# Substitutions in a minibinder against bacterioferritin

The starting design was a 79-residue minibinder that laid its first helix across a largely hydrophobic face of bacterioferritin, an iron-storage protein, from Hylemonella.

Target sequence: MRARFASNFAGDVPAVHRPEVIDVKEQVLRLLKDSLIKELVCVIRYNHLSADTGMRPQMTAEFLLHTHEELAHAYKLARYIAALGGDLDYSPDLVMRMSRATHEYHHDLPSMIASHLKSQRALLVKYAEIVHWMDAQDVFPRRLLEEIVEEERAHAEELQSWLAH

Starting design: MTAAELFMYWFVFFVVKNGPKPSDELIDSFLKEFKEELDKQGIDSDGIEEVIEDLRENGDKYEIDPDVLELIIEKLEKL

In silico complex, binder last:
């Protein structure tokens, strides 16, 4: 039997030139689920802040209000995720681990506020990513995100104000 | 995590999944799971009174039928 000609051309990789098709819905769901976890972490952190204000009733009341506002954001996100067919099987253990992983332990109130401010700013970056992806795909729940972003920006400004004093 | 924080977290998912008028059986199952998770996490169940107070003061934020909300409060009082 003679040698076969090489079939090296069978290794032509036209698919290697092509980027993988990105499932926009799946990517949007991933971003929204990440945001939902961050909102739930914010609920926990504001509740902790409200308990440790050193008997400052105005600060306590503000942080409790923010706790409820963050919970309302989580509800809106969860509802939208469900409407897209996403799952909502988040465990308390996951949320607690993410809370600890994204924040350092702090012994004083200013450090706790600064850590939370960092988390609020990260959440705003996450919402900017969602807006970018949704605008490209014409599936933007504009009113939902605009309301959330406005409140999150206000929360960050209030935290920054507490740090300046 | 306090009992109120755990309840708020799980209750959001419960309402989204089941709508504003879940059946009694769904409510009983949810509260059983909530109590079991409190025990698992070692969370002080004395905080259930805080859950009740929050539901009475802020329950309208959860988009649940007011009669169902009152039933949930009654069931929490018996835990």
């Amino acid at each position: 039997m003679r040698a076969r000609f090489a079939s090296n051309f069978a290794g032509d990789v036209p698919a290697v030139h092509r980027p993988e098709v990105i499932d926009v819905k799946e990517q949007v769901l991933r971003l929204l689920k990440d945001s939902l976890i961050k909102e739930l972490v914010c609920v926990i952190r504001y509740n902790h802040l409200s308990a440790d204000t050193g008997m400052r009733p105005q600060m306590t009341a503000e942080f409790l209000l923010h706790t409820h506002e963050e919970l309302a954001h989580a509800y809106k996100l969860a509802r939208y995720i469900a409407a897209l067919g996403g799952d909502l099987d988040y465990s308390p253990d996951l949320v607690m681990r993410m809370s600890r992983a994204t924040h350092e332990y702090h012994h004083d109130l200013p450090s706790m506020i600064a850590s939370h401010l960092k988390s609020q700013r990260a959440l705003l970056v996450k919402y900017a990513e969602i807006v970018h992806w949704m605008d490209a795909q014409d599936v933007f729940p504009r009113r939902l995100l605009e309301e959330i972003v406005e409140e999150e920006r206000a929360h960050a400004e209030e935290l920054q104000s507490w740090l300046a004093h | 995590m306090t009992a109120a924080e755990l309840f708020m977290y799980w209750f959001v998912f419960f309402v989204v999944k089941n709508g504003p008028k879940p059946s009694d059986e769904l409510i009983d199952s949810f509260l059983k799971e909530f109590k079991e998770e409190l025990d698992k996490q070692g969370i002080d169940s004395d905080g259930i009174e805080e859950v009740i107070e929050d539901l009475r003061e802020n329950g309208d934020k959860y988009e649940i039928d007011p009669d169902v909300l009152e039933l949930i409060i009654e069931k929490l009082e018996k835990l």

Along that helix, binder Tyr9, Trp10 and Phe13 covered the target patch around Leu40, Tyr90, Pro92 and Val95, while binder Val12, Val15 and Val16 gathered around target Tyr75. At the edges, binder Lys17 and Glu63 formed salt bridges with target Asp89 and Arg79, respectively.

All structures and binding effects here were computed, and however plausible, they remain predictions. Each candidate was compared with the parent sequence, the best design up to that point.

## Val16 to Asn and Asn58 to Ser

Computed binding went down sharply with Val16 to Asn and Asn58 to Ser, and the candidate could not be placed reliably. Binder Val16 had nestled among target Tyr75, Ala78 and Leu88, whereas Asn58, in the binder's third helix, had no consistent partner. An amide in that nonpolar niche was the likelier cause, though the pair did not isolate it.

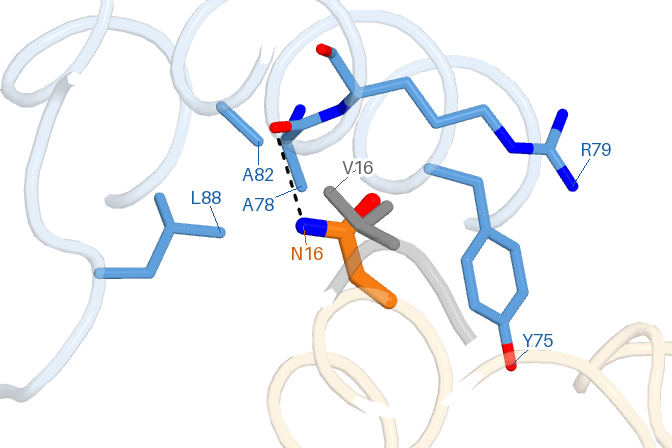
Val16 to Asn near target Tyr75, Ala78 and Leu88, with the old side chain gray, the new one orange and the target's residues blue. Throughout, dashed lines are the polar contacts of just the one model drawn; only those that persist from model to model count as bonds in the text.

## Tyr9 to His and Val12 to Tyr

Together, Tyr9 to His and Val12 to Tyr were predicted to be deleterious. Binder Tyr9 had rested against target Leu40, Pro92 and Val95, and Val12 against target Leu71 and Tyr75. The new binding mode was uncertain; histidine may have been too polar for the first site, or tyrosine too bulky for the second.

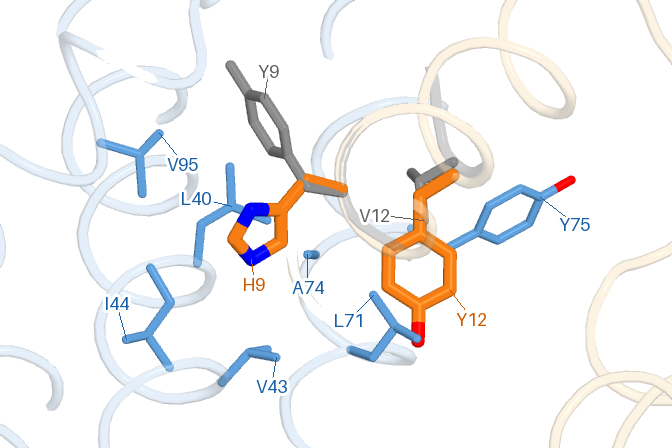
Tyr9 to His and Val12 to Tyr, laid onto the earlier pose, with target Leu40, Leu71, Tyr75 and Val95.

## Glu63 to Gly

Glu63 to Gly was predicted to be neutral. This binder loop residue gave up its salt bridge to target Arg79 and now only grazed target Tyr75. The ion pair was probably worth little, as is common where water competes for the charges.

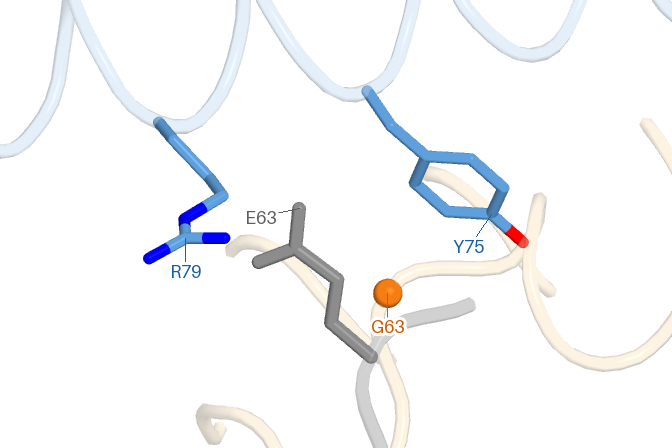
Glu63 to Gly beside target Tyr75 and Arg79.

## Tyr9 to Phe

Predicted affinity was essentially unchanged by Tyr9 to Phe. The binder's ring kept target Leu40 and exchanged Pro92 and Val95 for Met98. Its surroundings remained hydrophobic, and the hydroxyl appeared dispensable.

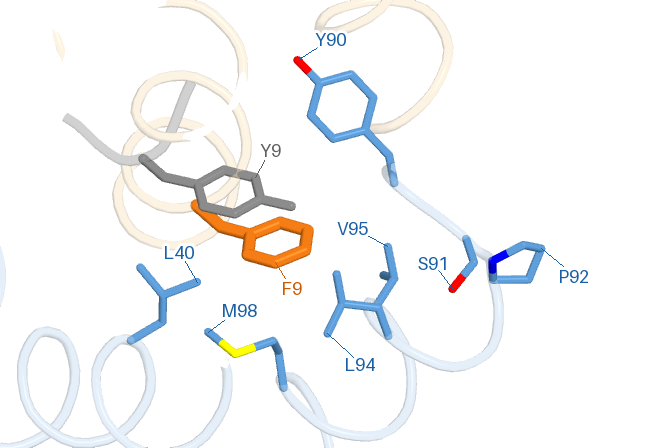
Tyr9 to Phe among target Leu40, Pro92, Val95 and Met98.

## Gln41 to Asn

With Gln41 to Asn, in the binder's second helix, computed binding held steady. The shorter amide hydrogen-bonded to target Arg100 instead of Asp93, apparently an even trade.

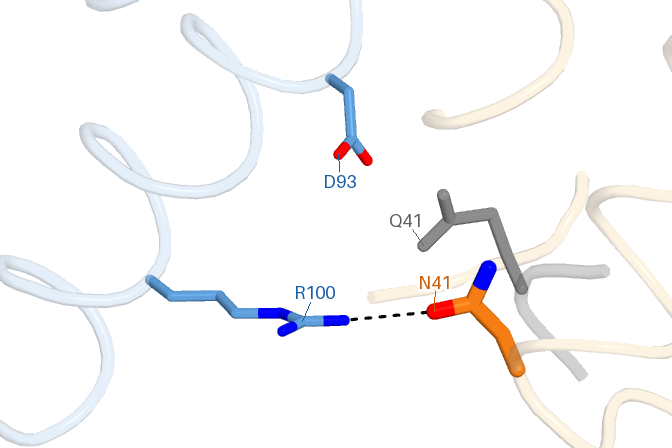
Gln41 to Asn with target Asp93 and Arg100.

## Phe13 to Tyr

Phe13 to Tyr left predicted affinity about where it was. The phenylalanine had touched target Leu40 and Tyr90; the tyrosine lay against Tyr90 and Pro92 and hydrogen-bonded to the Tyr90 backbone. The binder shifted, its Lys61 reaching target Asn47 while its Val12 left target Leu71 and Tyr75, so gains and losses may have cancelled.

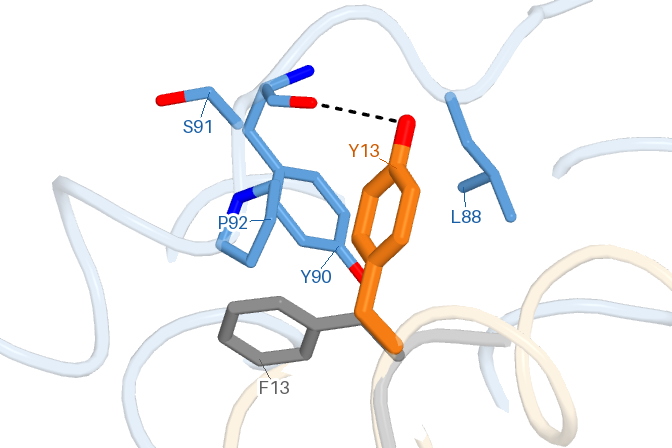
Phe13 to Tyr near target Tyr90 and Pro92, with the old binder laid onto the new pose.

## Val16 to Gln

On its own, Val16 to Gln was predicted to be strongly deleterious, and no dependable complex emerged. The niche formed by target Tyr75, Ala78 and Leu88 probably could not repay the cost of stripping water from an amide. That also fitted the earlier asparagine result.

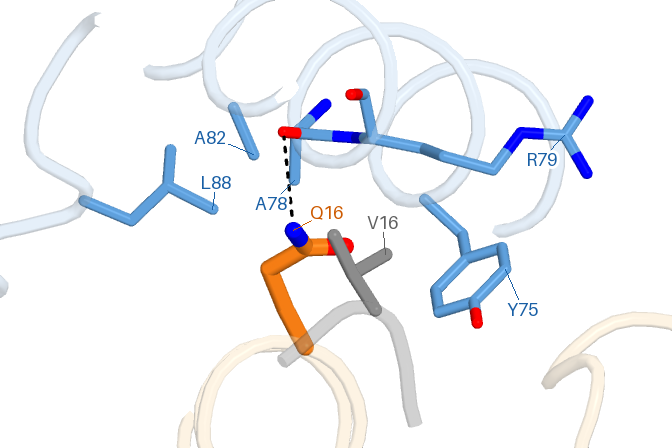
Val16 to Gln beside target Tyr75, Ala78 and Leu88.

## Glu5 to Gln and Tyr9 to Lys

Predicted affinity was lower for Glu5 to Gln combined with Tyr9 to Lys, and the binder's position became uncertain. Binder Glu5 had only brushed target Ile44, Asn47 and His48. Suspicion therefore fell mainly on the lysine, which put a charge where a ring had covered target Leu40, Pro92 and Val95.

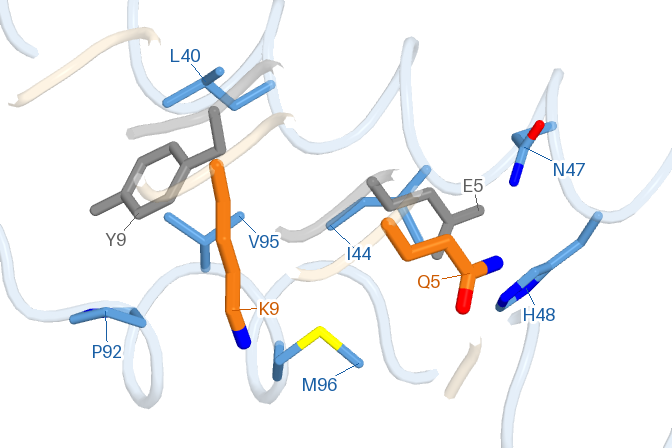
Tyr9 to Lys and Glu5 to Gln, with target Leu40, Ile44, Asn47, His48, Pro92 and Val95.

## Val16 to Phe

Computed binding went down with Val16 to Phe, though less steeply than with glutamine. This candidate also lacked a trustworthy placement. Hydrophobicity alone seemed insufficient: the space beside target Ala78 and Leu88 probably required a side chain that was compact as well.

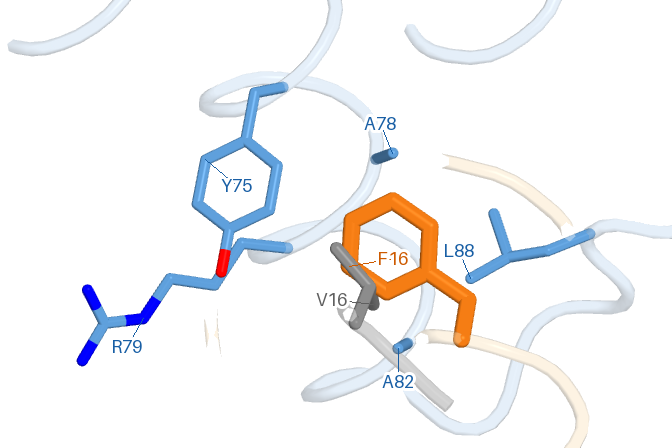
Val16 to Phe near target Tyr75, Ala78 and Leu88.

## Val12 to Trp and Lys61 to Asn

A much lower predicted affinity followed Val12 to Trp with Lys61 to Asn, leaving the binding mode unresolved. An indole may have been too large for the valine's place against target Leu71 and Tyr75. Binder Lys61 had leaned on target His68, however, and shortening it could also have contributed.

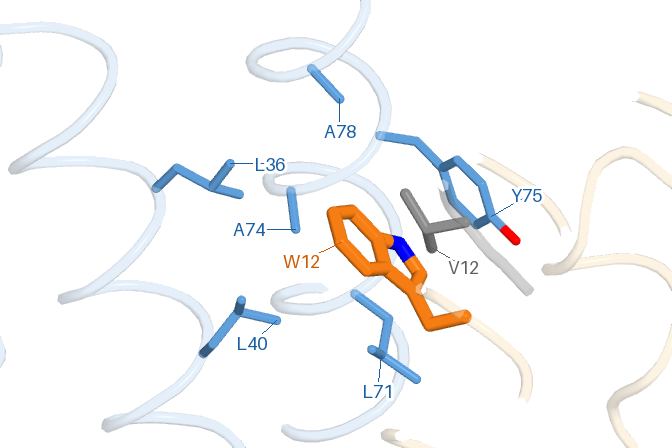
Val12 to Trp among target Leu71, Ala74, Tyr75 and Ala78.

## Val12 to Arg and Phe13 to Val

The pairing of Val12 to Arg and Phe13 to Val was predicted to be severely deleterious, with no reliable placement. It put a long, charged side chain beside target Leu71 and Tyr75 and removed the ring that had met target Leu40 and Tyr90. Either could have disrupted the hydrophobic contact.

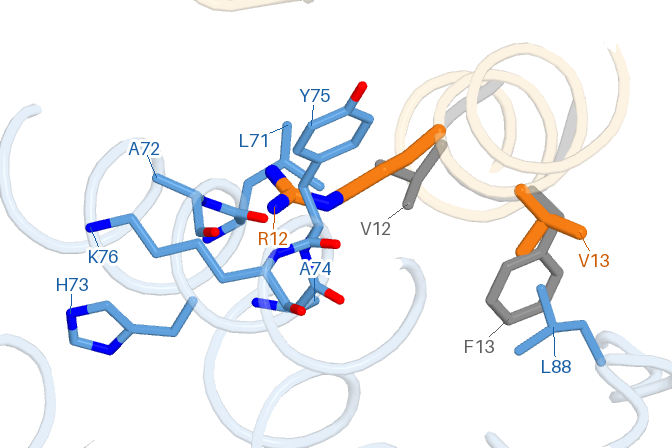
Val12 to Arg and Phe13 to Val, laid onto the earlier pose, with target Leu71, Tyr75 and Leu88.

## Phe11 to Tyr

Computed binding went up substantially with Phe11 to Tyr, and this candidate became the parent sequence. Binder Phe11 had made no lasting target contact, but the tyrosine settled against target Tyr75, and the binder moved. Its Met1 gained a backbone hydrogen bond to target Asn47, and its Glu5 reached target Thr67. Meanwhile, binder Val12 and Tyr62 let go of target Leu71, and binder Val16 left target Tyr75.

The gain may have come from the aromatic contact and the reseating together. The contacts did not explain why a hydroxyl should trigger this.

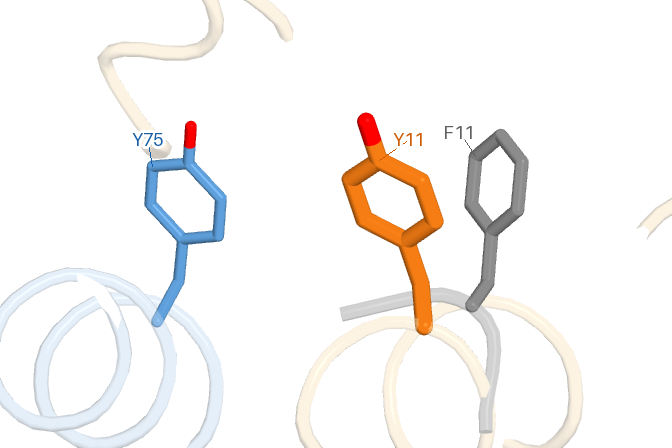
Phe11 to Tyr beside target Tyr75.

## Phe13 to Met and Ile64 to Phe

Against the new parent sequence, Phe13 to Met with Ile64 to Phe was predicted to be deleterious. Binder Phe13 had spanned target Leu40, Leu88, Ser91, Pro92 and Val95; methionine picked up Tyr90 but lost Leu40 and Ser91. In the binder's loop, Phe64 only skimmed target Tyr75, which isoleucine had pressed against, and neighboring Glu63 no longer lay against target Lys76. Poorer packing at either site could have been responsible.

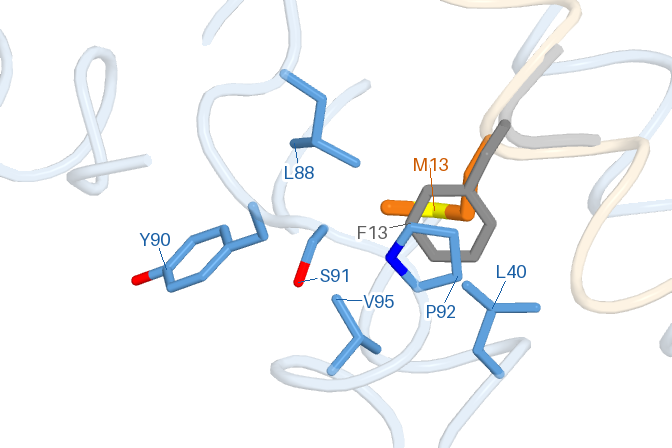
Phe13 to Met among target Leu40, Leu88, Tyr90, Pro92 and Val95.

## Glu5 to Gln and Pro20 to Ala

Glu5 to Gln and Pro20 to Ala were jointly predicted to be neutral. Binder Gln5 lost the glutamate's hydrogen bond to target Asn47 but stayed against Thr67 and Leu71, and Ala20 kept the proline's contact with target Arg79. This tolerance supported blaming Lys9 for the earlier decline, although the parent sequence had since changed.

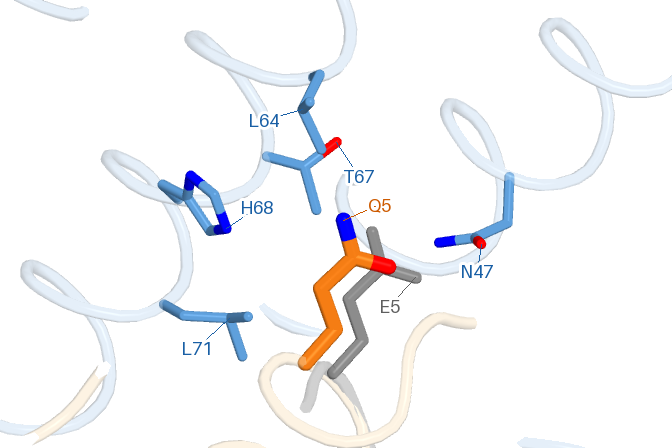
Glu5 to Gln near target Asn47, Thr67 and Leu71.

## Met1 to Phe and Phe13 to Gln

Predicted affinity was far lower with Met1 to Phe and Phe13 to Gln. Binder Phe1 kept target Met96 but lost Asn47, including the backbone hydrogen bond. Gln13 made only glancing contact with target Leu88, Tyr90, Ser91 and Pro92, and binder Tyr9 slipped off target Met96. Replacing a well-seated ring with an amide was a plausible cause, but the amino-terminal change could not be excluded.

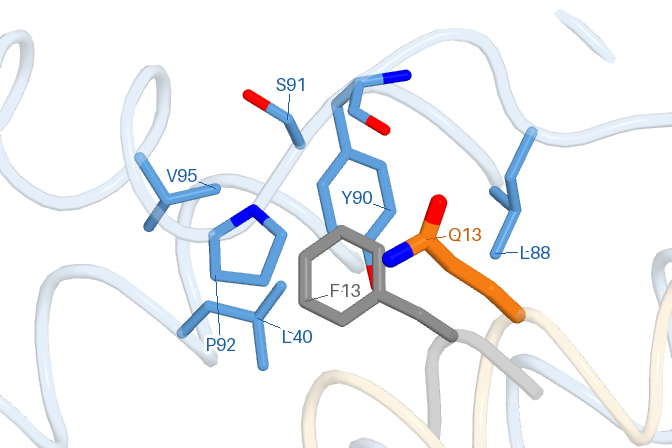
Phe13 to Gln with target Leu40, Leu88, Tyr90, Ser91, Pro92 and Val95.

## Tyr9 to Phe and Glu63 to Gly

Combining Tyr9 to Phe with Glu63 to Gly was predicted to be beneficial, and both were carried forward. Binder Phe9 gave up the tyrosine's hydrogen bond to the backbone of target Pro92, retained Leu40, Ile44, Pro92 and Met96, and added Val95. Gly63 traded salt bridges with target Lys76 and Arg79 for a backbone hydrogen bond to Arg79. Binder Leu6 and Trp10 also reached target Met96, and binder Phe13 reached target Ile37.

Closer hydrophobic packing seemed to outweigh the lost polar contacts. Each substitution alone had been predicted to be neutral in the starting design, so the gain may have depended on their combination or on the pose adopted with Tyr11.

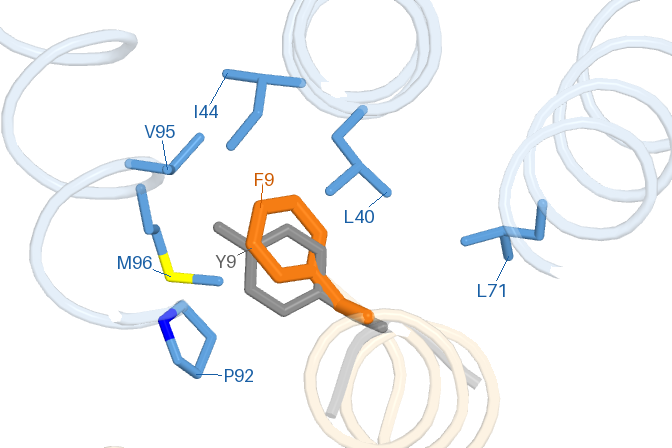
Tyr9 to Phe among target Leu40, Ile44, Pro92, Val95 and Met96.

## The final design

The best design carried Tyr9 to Phe, Phe11 to Tyr and Glu63 to Gly. Its interface was modelled with confidence, and its predicted affinity was far higher than at the start.

Final sequence: MTAAELFMFWYVFFVVKNGPKPSDELIDSFLKEFKEELDKQGIDSDGIEEVIEDLRENGDKYGIDPDVLELIIEKLEKL

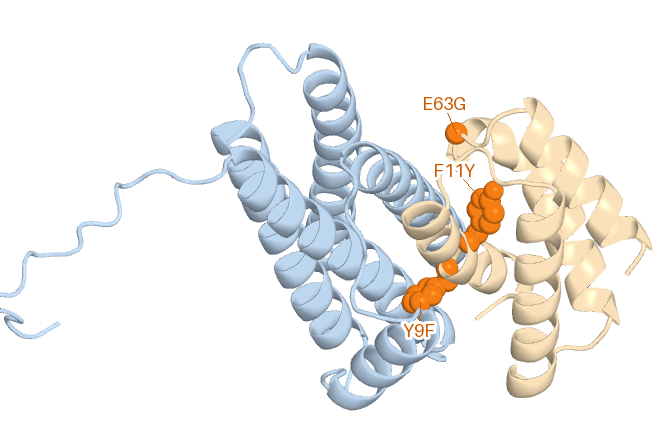
The final complex, with the target pale blue, the binder pale orange and the side chains that differ from the start as orange spheres.

## What the target wants from a binder

The predictions favored a hydrophobic helix bridging two target patches. The patch around Leu40, Pro92, Val95 and Met96 suited aromatic residues at binder positions 9 and 13, with Trp10 alongside. Phenylalanine served at both, and tyrosine was tolerated. The patch around target Leu71, Tyr75, Ala78 and Leu88 suited tyrosine at binder position 11 and compact valines at 12 and 16. Peripheral binder positions 5, 20, 41 and 63 were more permissive, and the salt bridges from position 63 were expendable.

The clearest things to avoid were an amide or a bulky ring at binder position 16. The predictions also argued against large side chains at 12, histidine or lysine at 9, and loss of the ring at 13, although that evidence came only from paired substitutions.